Researcher: The surface this nanobody covers on gamma-glutamylcyclotransferase is a patch of beta strands and their adjoining loops.

The target sequence is: MANSNFEDGRGQEEETFLYFAYGSNLLTERIHLRNPSAAFCCVARLKDFKLDFGNSQGKTSPTWHGGIATIFQSPGDEVWGIVWKMNKSNLNSLDEQEGVKSGTYVVIEVKVTTQEGREITCRSYLMTNYESAPPSPQYKKMEKDKSHCLSESGKPLLQAQDKNVG

The starting nanobody is: QVQLVESGGGVVQAGGSLRLSCAASGSGFRITPMAWYRQAPGNVRRLVAAILAESGSTNYEDSVRGRFTISRDNAENTVSLQMNSLKPEDTAIYYCNVNSRDYSTERIRSSWGQGTQVTVSS

This is the structural model for those sequences.
Amino acid sequence: MANSNFEDGRGQEEETFLYFAYGSNLLTERIHLRNPSAAFCCVARLKDFKLDFGNSQGKTSPTWHGGIATIFQSPGDEVWGIVWKMNKSNLNSLDEQEGVKSGTYVVIEVKVTTQEGREITCRSYLMTNYESAPPSPQYKKMEKDKSHCLSESGKPLLQAQDKNVG
Amino acid sequence: QVQLVESGGGVVQAGGSLRLSCAASGSGFRITPMAWYRQAPGNVRRLVAAILAESGSTNYEDSVRGRFTISRDNAENTVSLQMNSLKPEDTAIYYCNVNSRDYSTERIRSSWGQGTQVTVSS
Repeated sequence: MANSNFEDGRGQEEETFLYFAYGSNLLTERIHLRNPSAAFCCVARLKDFKLDFGNSQGKTSPTWHGGIATIFQSPGDEVWGIVWKMNKSNLNSLDEQEGVKSGTYVVIEVKVTTQEGREITCRSYLMTNYESAPPSPQYKKMEKDKSHCLSESGKPLLQAQDKNVG
Repeated sequence: QVQLVESGGGVVQAGGSLRLSCAASGSGFRITPMAWYRQAPGNVRRLVAAILAESGSTNYEDSVRGRFTISRDNAENTVSLQMNSLKPEDTAIYYCNVNSRDYSTERIRSSWGQGTQVTVSS
């Protein structure tokens, strides 16, 4: 673009937002399928929430055949996840991917704490209309007490242990 | 079992206001998120607004942001939806939805009200 009299060529930097992921978008290849601008920011924890799996809107997922990931407020519990930095131009697309219009997930704002102790504010998602269900085959269990199982690249580390079912 | 009682629907002219209310009752559980959904004729039920637990964090559908306000009264386990600047497009059956966490099983259950009609005339 040639210079102009509007001084708009100095480039407002691309506006970004932070997204806290705790489910399938923990995996880089998963988030990049539909969000190629997503950049790893950090590993972080969300205090006073607990990970659960459920059937959204009273229906078992026809694709996943089991519960999909969500979180709910639970004093004393915590959820570990990945913070992604994303362009604001992708915000509507992310909401669409999460089924916000249909009510699968709702948008929330959360404050998460990085491993270094810094608090950051992120966009995230949870289900308000769901019933607890066992995780779908596509989801791998992430143990809260093994929150350090995430790799430095942000990919979850899978460990075999005494899993609860149900 | 959670029992839900909705009220506040009705007929109003465009530009008017209504306040919906939904009271949750029962024992043996903890109410967590509360929400309002709506269903227009021929359409699927869609989220309008949600309010999380005692923290009060809220979320709104884009078309109602700035016009509707969701709130909750934790002492009465009541969720309300103040609807201002109503438009004919807001005409729908409005449903209260709550999630509850059973104390003994820790499982989440979803419960629905019977719905209350809101009609906005032009």

Numbering runs sequentially along each chain, without an antibody scheme. How do the two meet?

Modeller: The binder's CDR2 lies against target Gln73, Val107, Ile108 and Leu126, while CDR3 covers target Phe72 and the stretch from Thr128 to Ser132. CDR1 and the framework add further contacts. All structures and changes in binding here are computed, and none has been checked by measurement. Each candidate is compared with the template, meaning the best design so far.

Researcher: What happens when binder Asn99, in CDR3, goes to Thr?

Modeller: The swap is predicted to be tolerated, with no clear gain, so the template keeps Asn. Asn99 rests against target Thr128 and hydrogen bonds to its backbone. Thr loses the packing but keeps the bond, which suggests that another small polar residue can do the job.

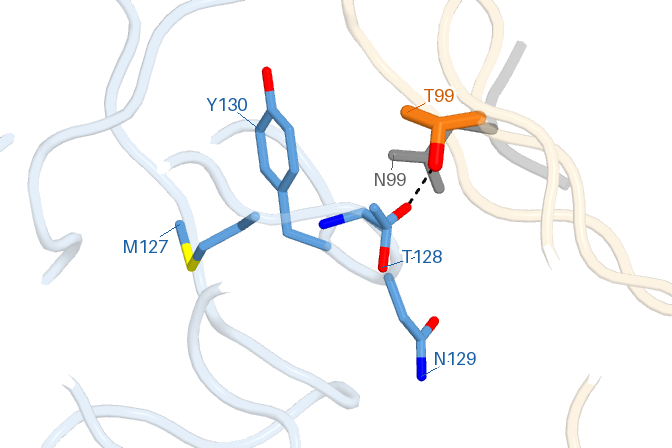
Binder Asn99 to Thr beside target Met127, Thr128, Asn129 and Tyr130, with the old side chain gray, the new one orange and target residues blue. Here and below, any dashes link polar atoms that lie close in one sampled model; the text goes by what most predictions agree on, which may be fewer bonds.

Researcher: And binder Ser57 to Phe, in CDR2?

Modeller: Predicted affinity is higher, and this candidate becomes the template. Ser has no lasting contact with the target, whereas Phe lies against target Ile108 and Glu109. Covering their nonpolar atoms probably outweighs two losses: binder Leu52 leaves target Leu126, and binder Asn59 drops its hydrogen bond to the backbone of target Val107.

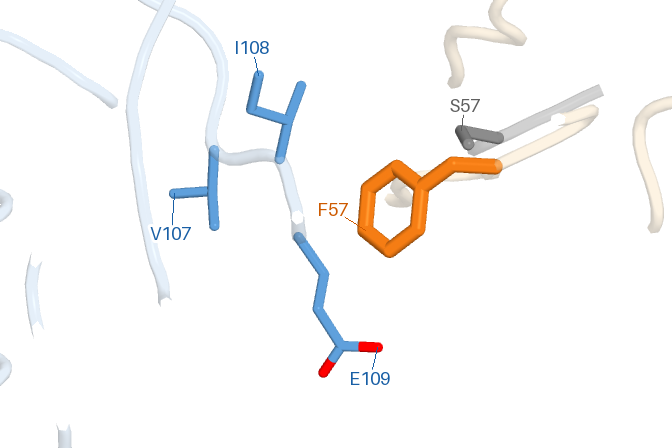
Binder Ser57 to Phe, with target Val107, Ile108 and Glu109.

Researcher: In the same binder loop, what about Leu52 to Asn?

Modeller: That is predicted to be severely damaging, so Leu stays. In the template it nestles against target Gln73 and Ile108. The candidate cannot be placed reliably on the target, so its contacts are unknown, but a polar amide is plausibly a poor partner for the target's isoleucine.

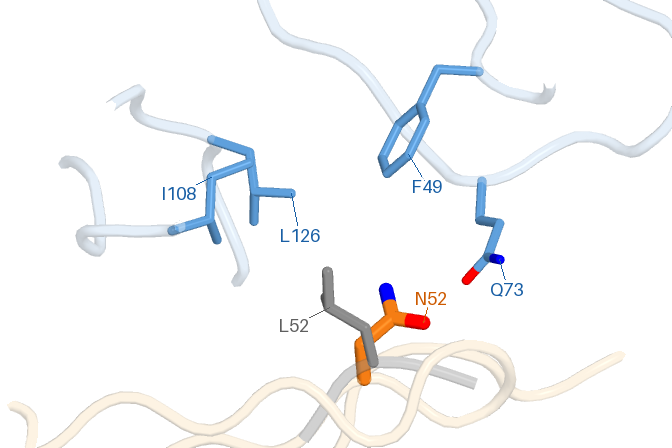
Binder Leu52 to Asn, with target Phe49, Gln73, Ile108 and Leu126.

Researcher: How does binder Ser110 to Val fare, in CDR3?

Modeller: Predicted affinity is much lower, and the swap is dropped. Ser110 sits against target Asn129 and hydrogen bonds to it, while its backbone bonds to target Glu131. No dependable binding arrangement emerges for Val. It lacks the hydroxyl, and its branched shape may crowd the site.

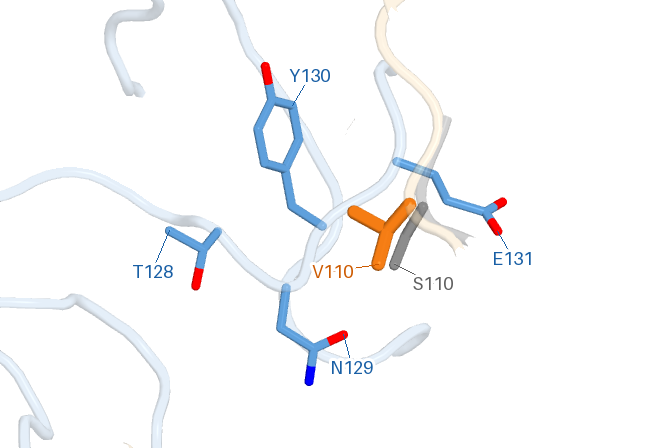
Binder Ser110 to Val, with the target stretch from Thr128 to Glu131.

Researcher: What about binder Ser110 to Gly?

Modeller: Predicted affinity is lower, though the fall is smaller than with Val, and Ser remains. Ser's contacts with target Asn129 and Glu131 give way to a hydrogen bond between the backbones of Gly and target Tyr130. Binder Asn59 also loses touch with target Val106. Gly cannot crowd anything, so Ser's side chain itself seems to contribute.

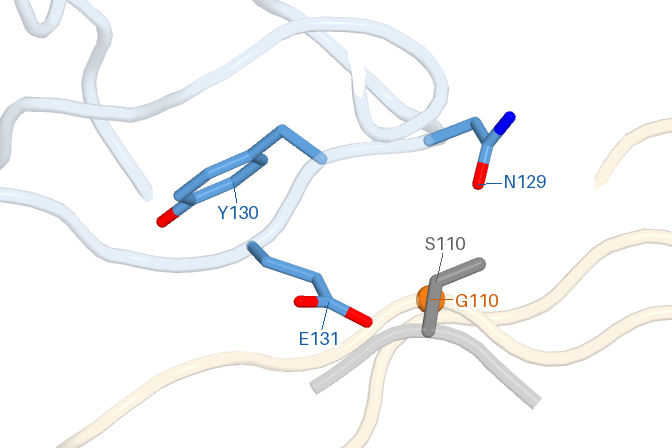
Binder Ser110 to Gly, with target Asn129, Tyr130 and Glu131.

Researcher: Elsewhere in the binder's CDR3, what does Arg101 to Tyr do?

Modeller: It is predicted to be advantageous, and Tyr101 joins Phe57 in the template. Arg touches target Phe72 and hydrogen bonds to target Ser74, but holds its positive charge near target Lys50. Tyr keeps the Phe72 contact and gives up the bond. Relief of repulsion and a meeting of aromatic rings could both help. Nearby, binder Asn97 gains contact with target Asn129, and binder Asn99 shifts its hydrogen bond from the backbone of target Thr128 to that of Asn129.

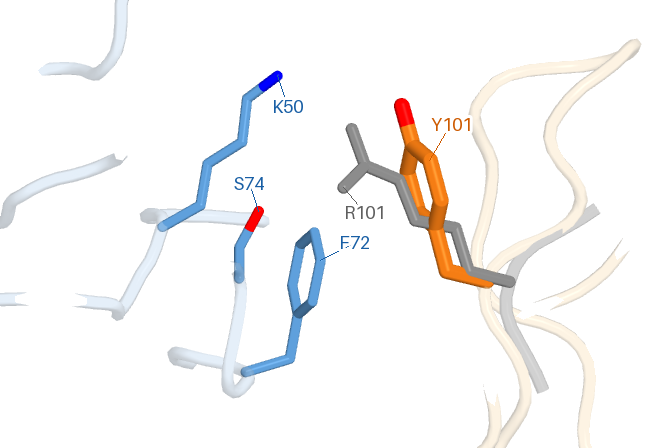
Binder Arg101 to Tyr, with target Lys50, Phe72 and Ser74.

Researcher: And binder Arg109 to Tyr, in that same loop?

Modeller: Predicted affinity is about the same, so the template stands. Either residue only grazes target Tyr130 and Glu131, which may be why the side chain matters little. The backbone bond from binder Ser110 to target Glu131 disappears without evident cost.

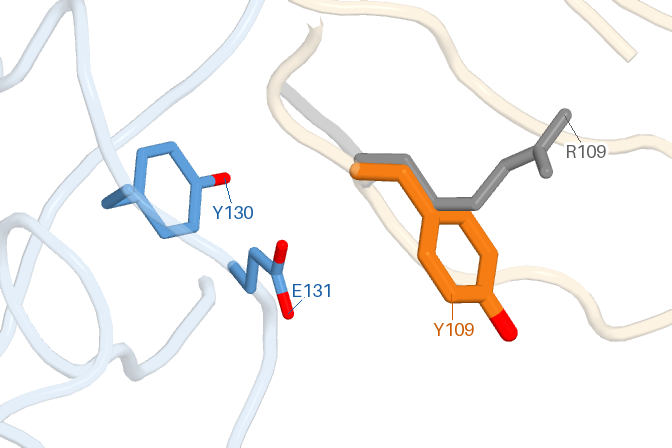
Binder Arg109 to Tyr, with target Tyr130 and Glu131.

Researcher: What comes of binder Tyr101 to Trp?

Modeller: The swap is predicted to be neutral, and Tyr is retained. Both rings lean on target Phe72, and the larger one finds no new partner. Either uncharged aromatic side chain appears to serve.

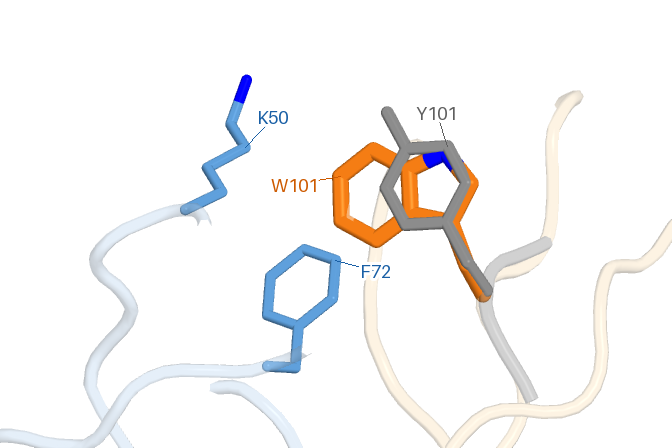
Binder Tyr101 to Trp, with target Lys50 and Phe72.

Researcher: Over in CDR1, what about binder Thr32 to Glu?

Modeller: This candidate has lower predicted affinity and is set aside. Thr only brushes target Phe72 and Gln73. Glu makes fuller contact with Gln73, but neighbouring binder Pro33 comes away from target Thr128. The longer, charged side chain may shift the loop at a cost greater than the gain.

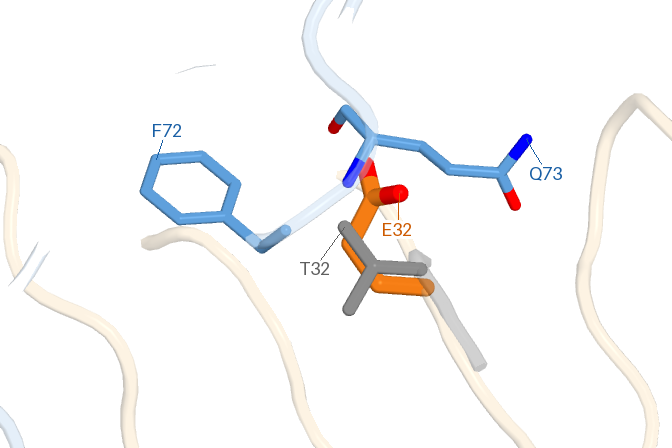
Binder Thr32 to Glu, with target Phe72 and Gln73.

Researcher: How does binder Ser110 to Asp compare with the template?

Modeller: It is predicted to be very damaging and is not kept. Asp presses against target Asn129, Tyr130 and Glu131, but Ser's hydrogen bonds are gone. Binder Tyr37 gains contact with target Asn129, and the bond from binder Asn99 returns to target Thr128. Confining a charge without bonding partners may cost more than the extra packing repays.

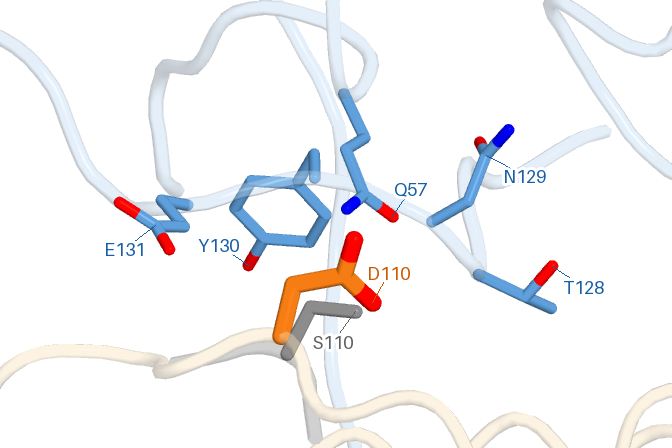
Binder Ser110 to Asp, with target Gln57 and the stretch from Thr128 to Glu131.

Researcher: What happens with binder Asn99 to Glu?

Modeller: Predicted affinity is far lower, so Asn stays. In the template it touches target Thr128 and bonds to the backbone of target Asn129. The Glu candidate has no trustworthy placement, so a poor fit for its added length and charge is only an inference.

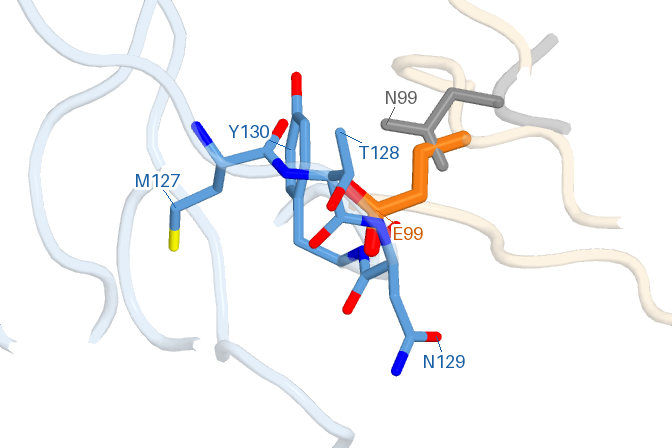
Binder Asn99 to Glu, overlaid on the template's pose, with the target stretch from Met127 to Tyr130.

Researcher: And the opposite charge, binder Asn99 to Arg?

Modeller: This too is predicted to be strongly damaging, and the template is unchanged. The modelled complex is too uncertain to say what replaces Asn's contacts with target Thr128 and Asn129. Since both charges fare badly, length or charge of either sign may be the trouble.

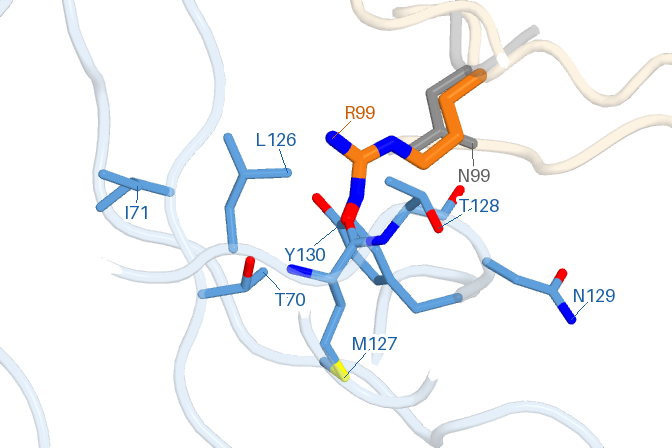
Binder Asn99 to Arg, with target Thr70, Ile71 and the stretch from Leu126 to Tyr130.

Researcher: The binder has its own Ile108, in CDR3. What does Ile108 to Val do?

Modeller: Predicted affinity is essentially unchanged, and Ile remains. Val preserves the contacts with target Phe72 and Tyr130, along with the backbone hydrogen bonds to target Ser132. The smaller branched hydrophobe apparently reaches those rings well enough.

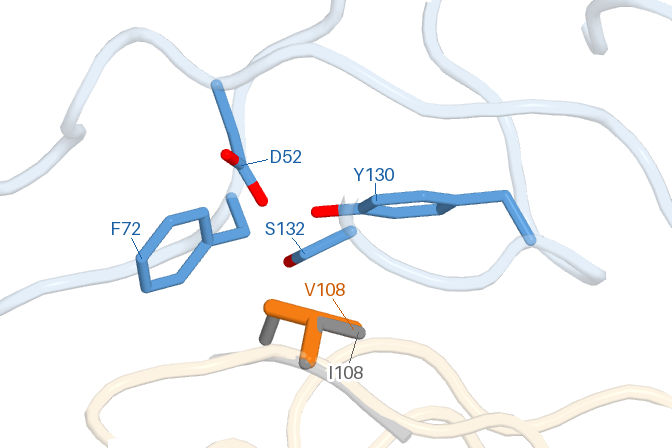
Binder Ile108 to Val, with target Asp52, Phe72, Tyr130 and Ser132.

Researcher: What about binder Tyr101 to Pro?

Modeller: Much lower affinity is predicted, so Tyr stays. Pro loses target Phe72 and finds no stable partner. Binder Arg30, Pro33 and Asn97 also lose contacts with target Gln73, Thr128 and Asn129, respectively, although binder Tyr37 and Asn99 gain others. Such scattered changes suggest that Pro reshapes the loop as well as removing the aromatic ring.

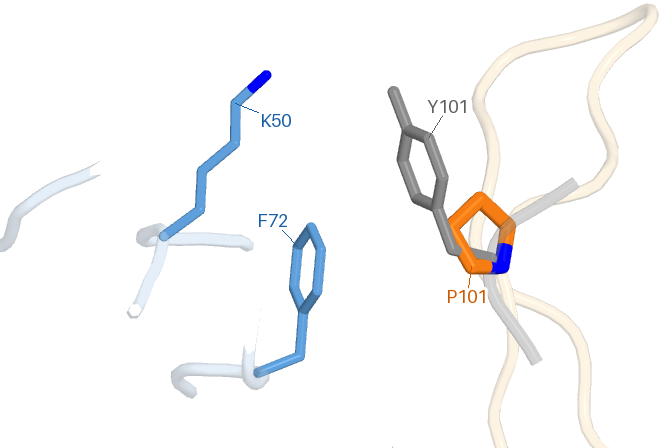
Binder Tyr101 to Pro, with target Lys50 and Phe72.

Researcher: And binder Asn99 to Met?

Modeller: The swap is predicted to be damaging, though less so than Glu or Arg, and is not adopted. Met lies along the target from Met127 to Tyr130 but lacks Asn's hydrogen bond. Binder Pro33 and Asn97 lose their packing, and binder Ser110 loses its bond to target Glu131. Given that Thr is tolerated, this site seems to prefer a short polar group that bonds to the target backbone.

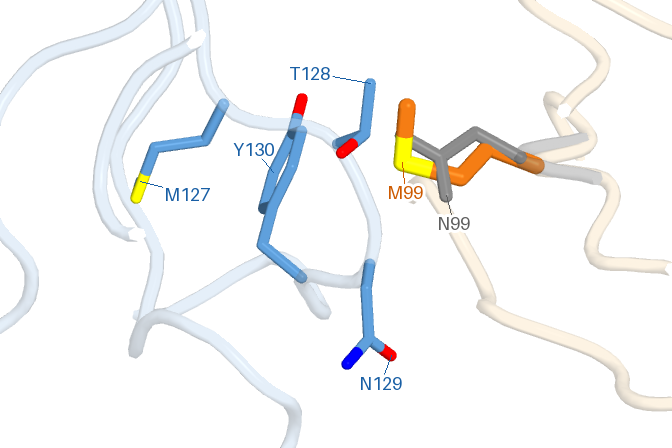
Binder Asn99 to Met, with target Met127, Thr128, Asn129 and Tyr130.

Researcher: Which design comes out best overall?

Modeller: The one carrying Ser57 to Phe and Arg101 to Tyr. Its predicted affinity is much higher than the starting nanobody's, with moderate confidence in the modelled interface.

Its sequence is: QVQLVESGGGVVQAGGSLRLSCAASGSGFRITPMAWYRQAPGNVRRLVAAILAESGFTNYEDSVRGRFTISRDNAENTVSLQMNSLKPEDTAIYYCNVNSYDYSTERIRSSWGQGTQVTVSS

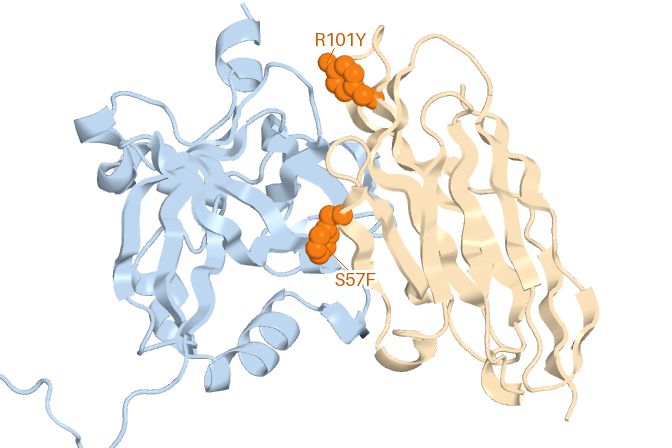
The final complex, with the target pale blue, the binder pale orange and the changed binder side chains, Phe57 and Tyr101, as orange spheres.

Researcher: So what does this target want from a binder?

Modeller: The predictions favor nonpolar cover at two spots. Target Ile108 is served by binder Leu52 and Phe57, and Asn is a poor substitute at 52. Target Phe72, near positively charged Lys50, suits Tyr or Trp at binder position 101 better than Arg, and far better than Pro. Ile or Val at binder position 108 also meets Phe72, together with target Tyr130.

Along target Thr128 to Glu131, they favor small, neutral side chains that form hydrogen bonds: Asn at binder position 99, where Thr is comparable in the starting design, and Ser at 110. They argue against long or charged residues at 99, against Val, Gly or Asp at 110, and against Glu at binder position 32. On this polar stretch, touching more of the target is not predicted to make up for lost hydrogen bonds.